# Editing an antibody against the toxin RelE

The target is the bacterial addiction module toxin RelE.

Target sequence: MSYRIELTENFKKEAKRLIKKYASLRTEILELGKELAENPTTGIPLGNDVYKIRLGVASKNKGKAGGARVITFVKIIDETVYLLSIYSKGEIDSLTDNEIIDLIRDYL

Starting antibody Fv, numbered sequentially along each chain: VH: QVQLVESGGGLIQPGGSLRLSCAVSGFLFSAEAMTWVRQAPGKGLEWVSVIYAGGRTYYADSVVGRFTISRDNSKNTLYLQMNSLRAEDTAVYYCASADGLLRLTNALVYWGQGTLVTVSS VL: DIQMTQSPSTLSASVGDRVTITCRASQSIDDNLAWYQQKPGKAPKLLIYDADTLQSGVPSRFSGSGSGTEFTLTISSLQPDDFATYYCQQDYDHKRLTFGQGTKVDIK

This is the structural model for those sequences.
């Protein structure tokens, strides 16, 4: 059974900004959503069912290591993956624990 | 090809109940927010309710406590349970969907053709 | 609730005219505004989202502009197919997706 995928309002805002710079990112986000529906725990676990995913960005001419990062929250009881945040490597190295807590608060 | 097909409308007396259905095909239903919008005869569009992919629901003040939005992802079907119907609920009811995964917006890209609900003695 | 007010309520225009419709929000909604076209007996059709992004398949004579509280839909050269009612909608408050009251564009 596939997981539901929900893009949070914060994720959508950040994604719109990045797509203006890296037009291919729209397609890469769509493909990531499809992957997460079948494999909800993709990425590096950050604890509390939160994951960090390295996302290649073709229009940035970067592979996964140099592209973008996506932060997800897997709410197992609802079979839903929330895409919480997306940022370019080089703008931000990582999110703080408090930033992650703020992003998931409304979905607990 | 995206299709949204509403059903369940009809004539009902005040105080009665109806359940509307919206059968959906042609997109990933489980990933998108689904919305009911209504339009009284000769009037404008009125947002009624939304259900998000994760199951969160919100309602217009005019219907809260009387209407319940729900979805069944196994049947690709959206529902609106309408209780304690009033004359002012008379309208064409549309189901509509965002395409947030592709367009990153809550704007309503896909619309059904509507089902008429008439609440009259 | 965020109130959306359109003006004018009705306008008369001829084929070839430039038509401008405005929508005012009761508070800033950034660029979170959509425009819809509706013909009698038909469902609404999305024209523009994010204030100025043209939906796929919509003719380029349609354009949107504005941000914050003031938004404009423009039809650069009105065609016979464009006589309809137009609605704005805010999607800034994802809990309440309110519409403007509509603007009817009639043949002169």
């Amino acid at each position: 059974m596939s997981y539901r995928i929900e893009l949070t309002e914060n994720f959508k805002k950040e994604a719109k900004r990045l797509i203006k710079k890296y037009a291919s990112l729209r397609t890469e986000i769509l493909e990531l959503g499809k992957e997460l529906a079948e494999n909800p725990t993709t990425g590096i676990p950050l604890g509390n069912d939160v994951y960090k995913i390295r996302l290649g960005v073709a229009s940035k001419n970067k592979g996964k290591a140099g592209g973008a990062r996506v932060i997800t929250f897997v709410k197992i009881i609802d079979e839903t993956v929330y895409l919480l945040s997306i940022y370019s490597k080089g703008e931000i190295d990582s999110l703080t624990d408090n930033e992650i807590i703020d992003l998931i608060r409304d979905y607990l | 090809q995206v299709q949204l097909v509403e059903s369940g409308g009809g004539l009902i007396q005040p105080g009665g109940s109806l359940r509307l259905s919206c059968a959906v095909s042609g997109f990933l239903f489980s990933a998108e927010a689904m919305t009911w919008v209504r339009q009284a005869p000769g009037k404008g569009l009125e947002w009624v309710s939304v259900i998000y992919a994760g199951g969160r629901t919100y309602y217009a003040d005019s219907v809260v406590g009387r209407f319940t939005i729900s979805r069944d992802n196994s049947k690709n079907t959206l529902y609106l349970q309408m209780n304690s119907l009033r004359a002012e609920d008379t309208a064409v009811y549309y189901c509509a969907s965002a395409d947030g995964l592709l367009r990153l917006t809550n704007a309503l890209v896909y619309w059904g053709q509507g089902t008429l609900v008439t609440v009259s003695s | 609730d965020i109130q959306m007010t359109q003006s004018p309520s009705t306008l008369s225009a001829s084929v070839g005219d430039r038509v401008t419709i405005t929508c005012r929000a009761s508070q800033s909604i950034d660029d979170n505004l959509a425009w819809y076209q509706q013909k009698p007996g038909k469902a609404p059709k999305l024209l523009i989202y994010d204030a100025d992004t043209l939906q796929s398949g919509v003719p380029s004579r349609f354009s949107g502009s504005g941000s914050g509280t003031e938004f404009t839909l423009t039809i650069s050269s009105l065609q016979p197919d464009d006589f309809a009612t137009y609605y704005c909608q805010q999607d800034y408050d994802h809990k309440r997706l309110t519409f403007g009251q509509g603007t009817k564009v009639d043949i002169k």

All structures here are predictions, and the binding outcomes are computed from them, not measured.

## H:L104G

The first candidate makes the edit H:L104G in CDR-H3 (H: marks the heavy chain, L: the light chain, and target residues have no prefix). Modelling suggests that the binder loses much of its affinity.

The leucine lies against K12, A15 and K16 on a target helix, with a backbone hydrogen bond to K16. Glycine has no side chain to cover that surface, and the antibody can no longer be placed reliably. The leucine probably serves as an anchor, and it stays.

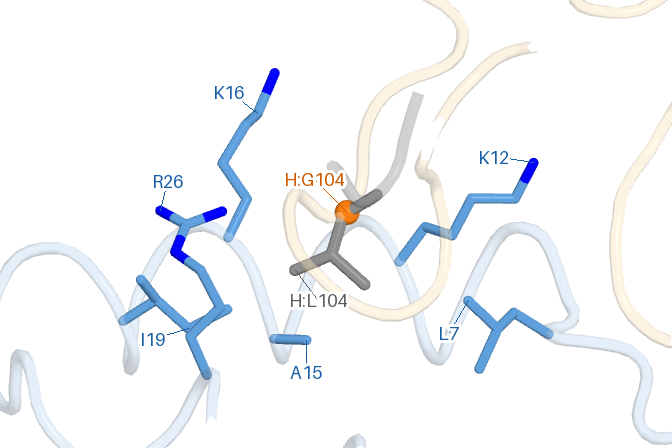
H:L104G near target K12, A15 and K16, with the old side chain in gray, the new residue in orange and target residues in blue. In every panel, a dashed line is a polar contact in that particular model; the text goes by what most predictions agree on, which may be fewer bonds.

## H:A53P

The H:A53P variant, changed in CDR-H2 and modelled with the target, is seemingly a stronger binder than the starting antibody.

Alanine touches only E6, while proline rests against both I5 and E6 on a target strand. Its compact ring adds nonpolar surface and may also steady the loop. This candidate becomes the parent sequence, the best so far and the base for further edits.

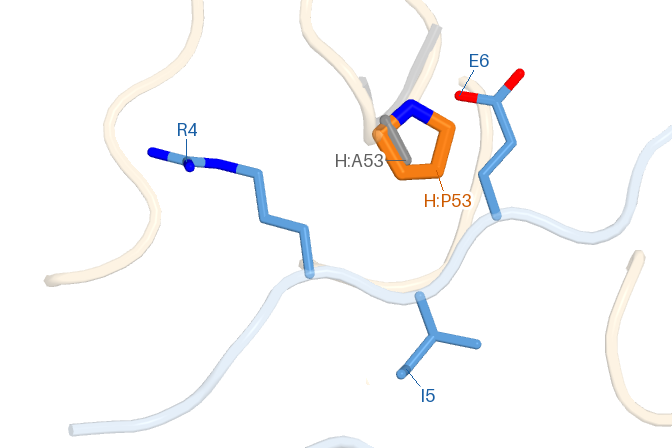
H:A53P beside target R4, I5 and E6.

## H:A31G and H:Y52F

If the binder takes H:A31G in CDR-H1 and H:Y52F in CDR-H2, its complex is predicted to form less readily.

Position H:31 only grazes I5 either way, while phenylalanine sits closer against E6 than tyrosine does. L:D31 and L:N32 gain polar contacts with K16, but H:L104 loses its backbone hydrogen bond there, and H:L102 shifts its packing from R26 to target L30. The trade seems unfavorable, though neither edit can be blamed alone. Both are dropped.

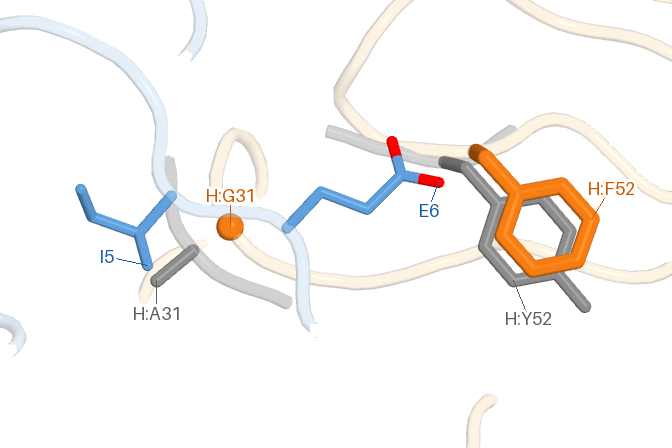
H:Y52F and H:A31G with target I5 and E6.

## H:S30L

With H:S30L in CDR-H1, modelling indicates a gain in affinity.

Serine hardly reaches R4 and I5. Leucine leans on R4, and its backbone forms a hydrogen bond with the backbone of I5. Arginine has a nonpolar stem beneath its charged tip, and packing there may help hold the loop against the strand. H:S30L joins the parent sequence.

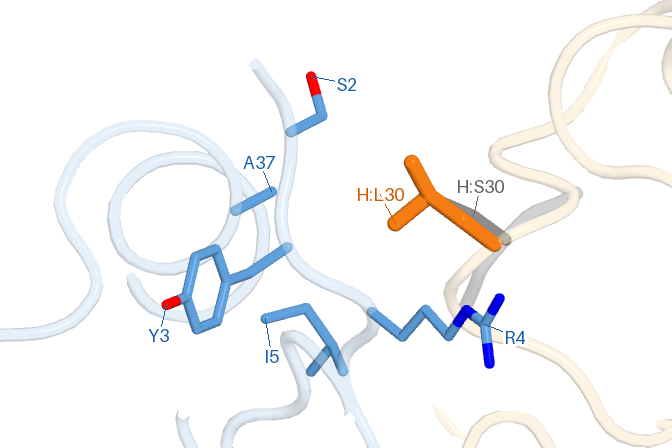
H:S30L among target S2, Y3, R4, I5 and A37.

## H:L101Y

Modelled in complex, the CDR-H3 variant H:L101Y looks like a far weaker binder.

Leucine nestles against target L7 and L30. Tyrosine keeps both, reaches G33, and hydrogen bonds to the target backbone at L30, G33 and K34, while neighboring H:L102 loses its packing against R26. Extra contacts need not mean a better fit: the large, polar-tipped ring may sit awkwardly on this hydrophobic patch. Leucine stays.

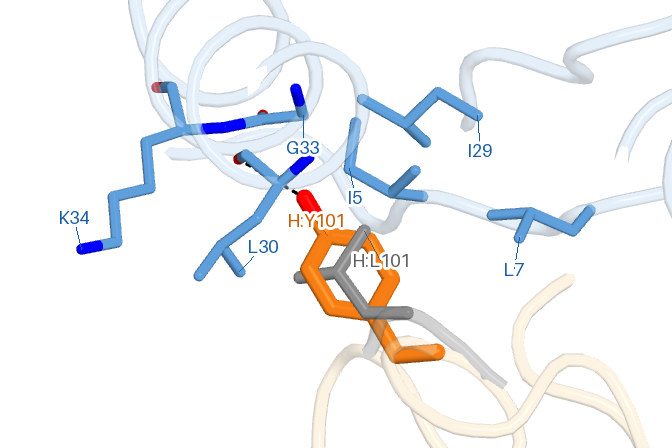
H:L101Y with target L7, L30, G33 and K34.

## H:L102E

If the binder undergoes H:L102E in CDR-H3, the complex is expected to form about as readily as before.

Glutamate gives up leucine's packing against R26 but keeps the backbone hydrogen bond to it. Despite the opposite charges, no salt bridge appears. The leucine's packing seems dispensable, but with nothing gained, the parent sequence is unchanged.

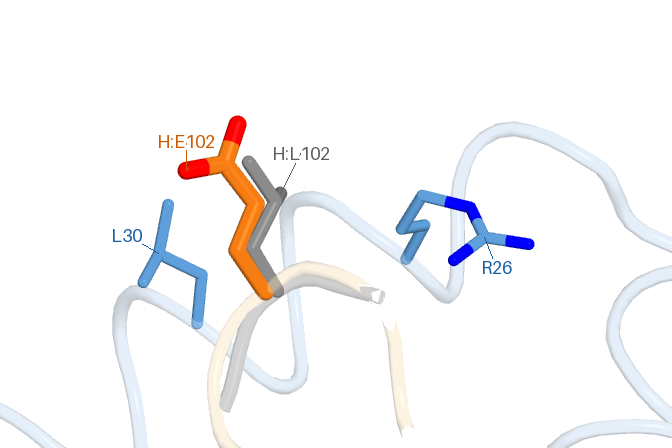
H:L102E next to target R26 and L30.

## H:L101W and H:N106H

Modelling suggests that pairing H:L101W with H:N106H, both in CDR-H3, costs affinity.

Histidine preserves asparagine's hydrogen bonds to E9 and K12. Tryptophan spreads beyond target L7 and L30 to I5, I29, G33 and L83. Meanwhile H:L30 loses its hold on R4 and I5, and H:P53 leaves I5. The bulky ring may displace these strand contacts, although the histidine's share is unknown. Neither edit is kept.

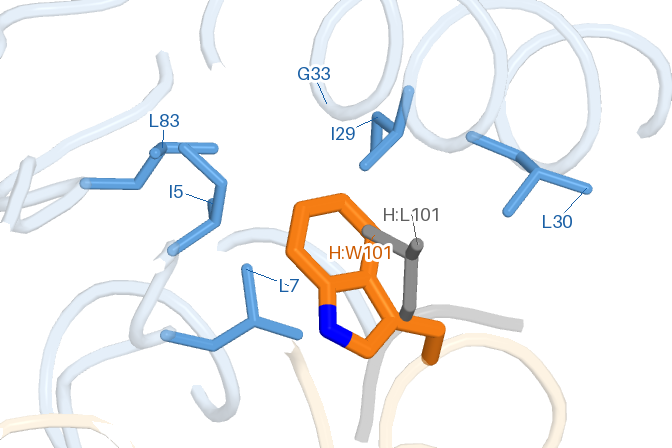
H:L101W among target I5, L7, I29, L30, G33 and L83.

## H:L102I

The H:L102I variant appears, in the model, to bind more weakly than the parent sequence.

Isoleucine keeps the backbone hydrogen bond to R26 and loses the side-chain packing. Glutamate does the same without penalty, so the contacts do not explain this result. Perhaps branching so close to the backbone suits the loop poorly. The edit is set aside.

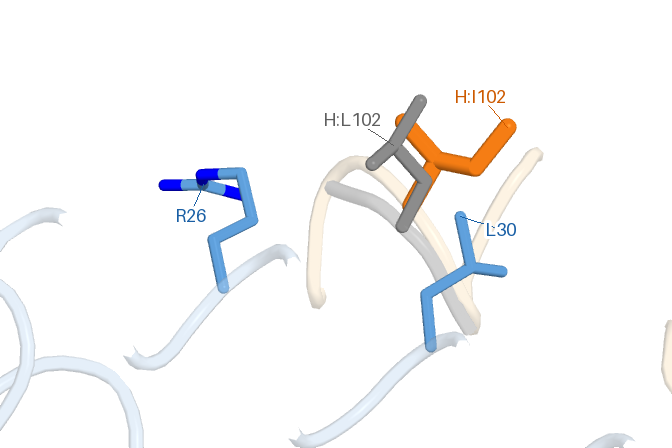
H:L102I beside target R26 and L30.

## H:P53Y

With H:P53Y in CDR-H2, the complex is predicted to form far less readily.

Proline fits against I5 and E6, whereas the tyrosine variant yields no trustworthy arrangement of the two proteins. Since alanine and proline both fit here, the likely problem is too little room for a large aromatic ring. Proline remains.

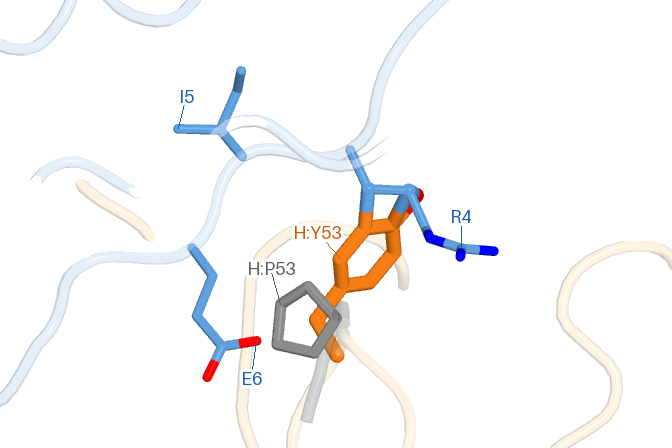
H:P53Y with target R4, I5 and E6.

## H:L101S

Upon H:L101S in CDR-H3, the binder's modelled affinity falls sharply.

Small, polar serine loses the packing against target L7 and L30 and merely brushes R26. H:L30 also lets go of R4 and I5, and H:P53 of I5. A new salt bridge from L:D31 to K16 apparently cannot compensate. Leucine is retained, and it may help seat the other loops as well as its own.

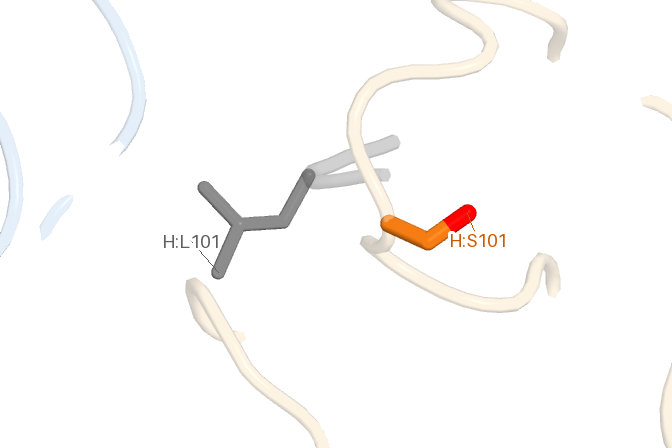
H:L101S, with the old binder laid onto the new pose and no target residue near enough to draw.

## H:G54A and L:D50V

The variant combining H:G54A in CDR-H2 with L:D50V in CDR-L2 is modelled as a much weaker binder.

Alanine keeps glycine's backbone hydrogen bond to E6 and adds packing against E6 and Y82. Valine removes aspartate's salt bridge to K16 and scarcely reaches the lysine. Some contacts appear elsewhere, including a bridge from L:D31 to K16, but H:P53 slips off E6, H:L102 stops packing against R26, and H:L104 loses its hydrogen bond to K16. Either the lost charge or the added methyl group could be responsible, and both edits are discarded.

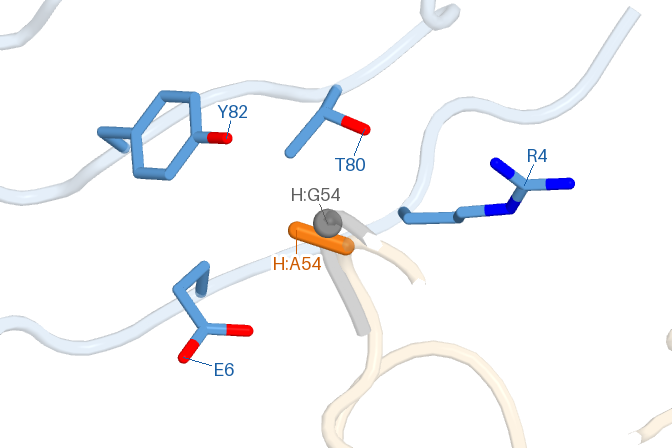
H:G54A near target R4, E6, T80 and Y82.

## H:P53D and H:L102E

If the binder takes both H:P53D and H:L102E, its complex is expected to form much less readily.

The parent's contacts with I5, E6 and R26 give way to a structure too uncertain to read. Because H:L102E alone is neutral in this same parent, suspicion falls on H:P53D, which removes the proline ring and would put a negative charge beside E6. The parent sequence stands.

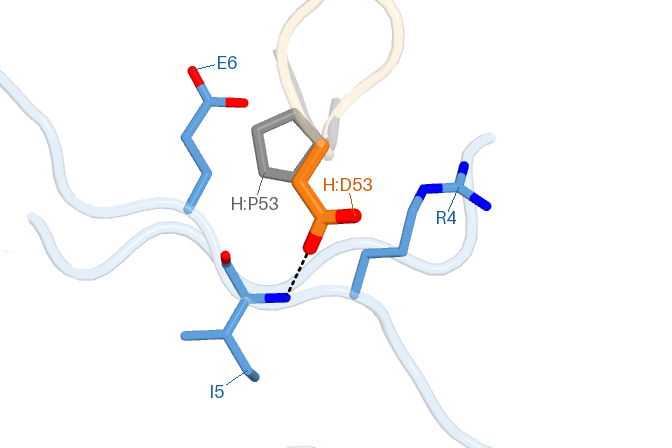
H:P53D alongside target R4, I5 and E6.

## H:L102K and L:D50K

For H:L102K together with L:D50K, modelling points to a large loss of affinity.

In the parent sequence, these positions meet R26 and K16, both positively charged. The lysines would bring like charges to each and remove the L:D50 salt bridge. Repulsion is plausible, but no dependable binding mode emerges to confirm it, and the two effects cannot be separated. Neither edit goes forward.

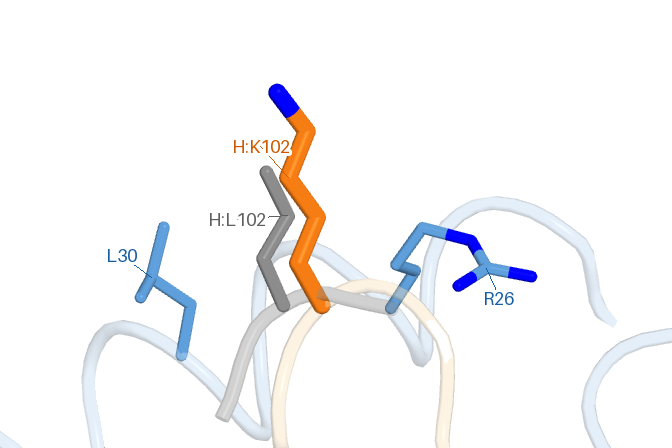
H:L102K near target R26 and L30, with the variant laid onto the earlier design's pose.

## H:G54H and H:T105E

The candidate carrying H:G54H in CDR-H2 and H:T105E in CDR-H3 is, by prediction, a far weaker binder.

Before the edits, glycine's backbone bonds to E6 and threonine just skims K12. Afterward, the model cannot settle on a placement. Histidine may crowd the close approach to the strand, or glutamate may disturb CDR-H3 despite the nearby lysine. Both are left behind.

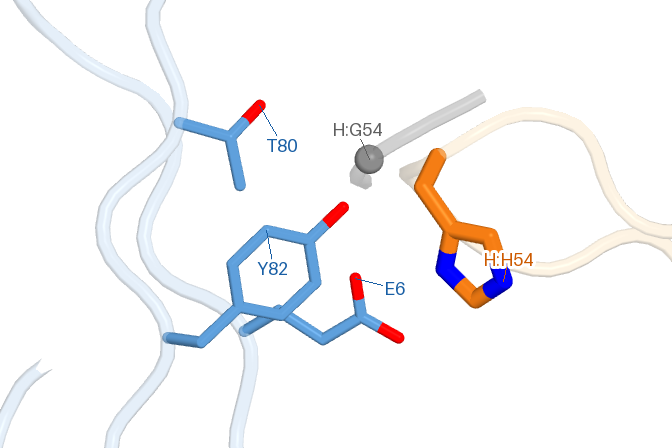
H:G54H with target E6, T80 and Y82.

## L:N32F and L:D50R

Given L:N32F in CDR-L1 and L:D50R in CDR-L2, the complex is predicted to assemble far less readily.

Phenylalanine trades asparagine's faint touch on K16 for packing against K12 and K13. Arginine still lies against K16 and makes a backbone hydrogen bond, but replaces the salt bridge with a meeting of like charges. Other light-chain aspartates pick up bridges to K13 and K16, while H:L30 loses R4 and H:L104 loses its hydrogen bond to K16. The charge reversal is a likely contributor, though it is not tested alone. The parent sequence is kept.

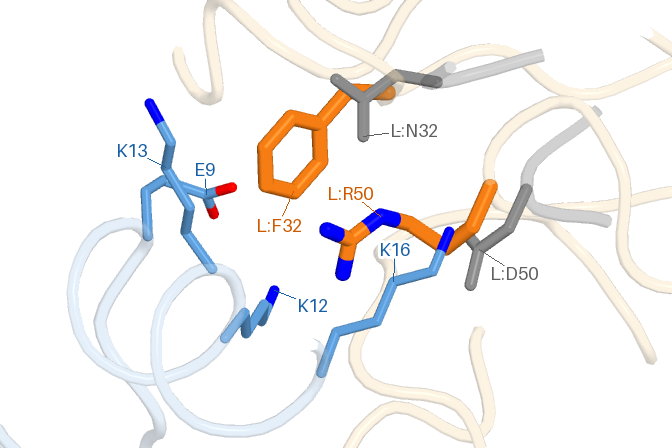
L:D50R and L:N32F with target E9, K12, K13 and K16.

## H:L28M and H:G100Q

Modelling suggests that, with H:L28M in CDR-H1 and H:G100Q in CDR-H3, the binder gains affinity.

H:L28 has no consistent partner, and H:G100 only grazes L7. Flexible methionine now rests against K34, and glutamine's amide hydrogen bonds to K12. Two nearly idle positions thus acquire contacts, and either or both could account for the gain. Both edits enter the parent sequence.

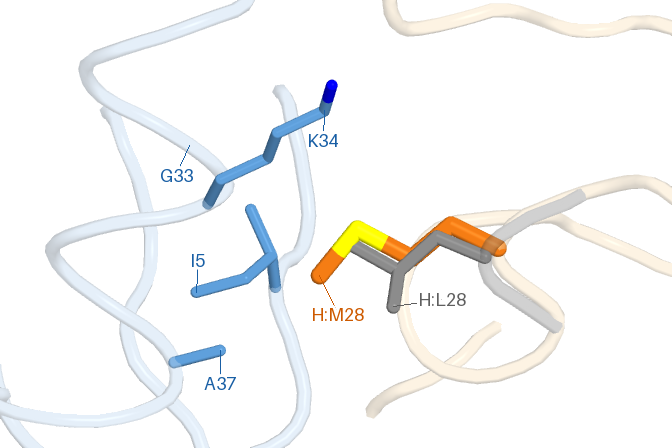
H:L28M near target I5, G33, K34 and A37.

## H:L102E and L:H94Y

Modelled with the target, the variant pairing H:L102E with L:H94Y in CDR-L3 is seemingly a stronger binder.

Glutamate again keeps only the backbone hydrogen bond to R26, and tyrosine lies against E9 as histidine does, so the contacts offer no clear explanation. The earlier neutral result for H:L102E hints that tyrosine helps, but that comparison involves a different parent. Both edits are carried forward.

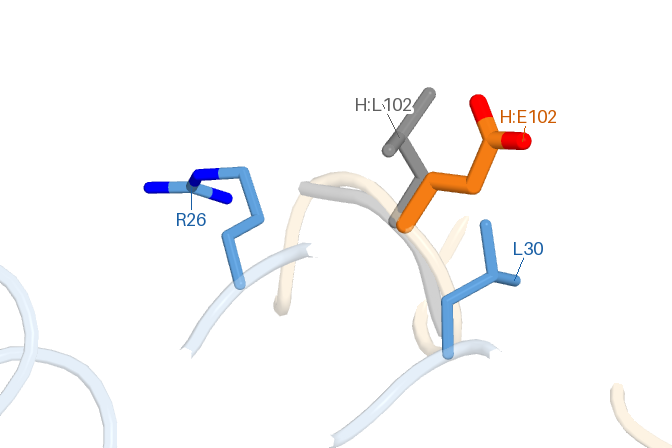
H:L102E with target R26 and L30.

## H:L101V

If the binder undergoes H:L101V in CDR-H3, the complex is expected to form less readily.

In this parent, leucine packs against target L30, and valine does too, so no lost contact accounts for the drop. Being shorter and branched nearer the backbone, valine may fill the space less snugly. The edit is not adopted.

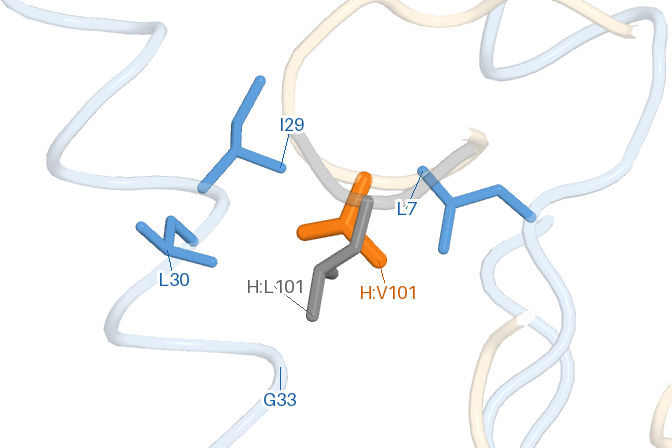
H:L101V among target L7, I29, L30 and G33.

## The edits together

The best design overall combines H:L28M, H:S30L, H:A53P, H:G100Q, H:L102E and L:H94Y. It is predicted to bind far better than the starting antibody, and its interface is modelled with confidence.

Final sequence: VH: QVQLVESGGGLIQPGGSLRLSCAVSGFMFLAEAMTWVRQAPGKGLEWVSVIYPGGRTYYADSVVGRFTISRDNSKNTLYLQMNSLRAEDTAVYYCASADQLERLTNALVYWGQGTLVTVSS VL: DIQMTQSPSTLSASVGDRVTITCRASQSIDDNLAWYQQKPGKAPKLLIYDADTLQSGVPSRFSGSGSGTEFTLTISSLQPDDFATYYCQQDYDYKRLTFGQGTKVDIK

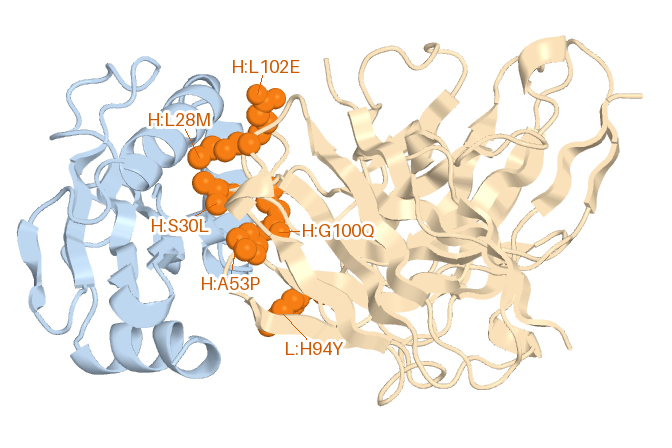
The whole final complex, with the target in pale blue, the binder in pale orange and side chains that differ from the start as orange spheres.

## What RelE wants from a binder

Along the target strand from R4 to E6, the predictions favor close packing backed by main-chain hydrogen bonds: leucine at H:30, compact proline at H:53 and probably glycine at H:54. Against the helices, they favor leucine at H:101, facing target L30, and at H:104, across K12 and K16. Every candidate that replaces H:L101 fares worse, whether the substitute is larger or smaller.

Around these anchors, the favored design meets E9 and K12 with the amide of H:N106, K12 with H:Q100, and K16 with the negative charge of L:D50. H:M28 and L:Y94 pack against K34 and E9 respectively, although their individual value, like that of H:Q100, is unresolved. H:102 reaches R26 through a backbone bond and accepts leucine or glutamate better than isoleucine.

The predictions argue against stripping the side chain from H:104, resizing H:101, or placing bulk or negative charge at H:53. Less directly, the paired edits also warn against enlarging H:54, removing the acid at L:50, and pointing positive charges at K16 or R26.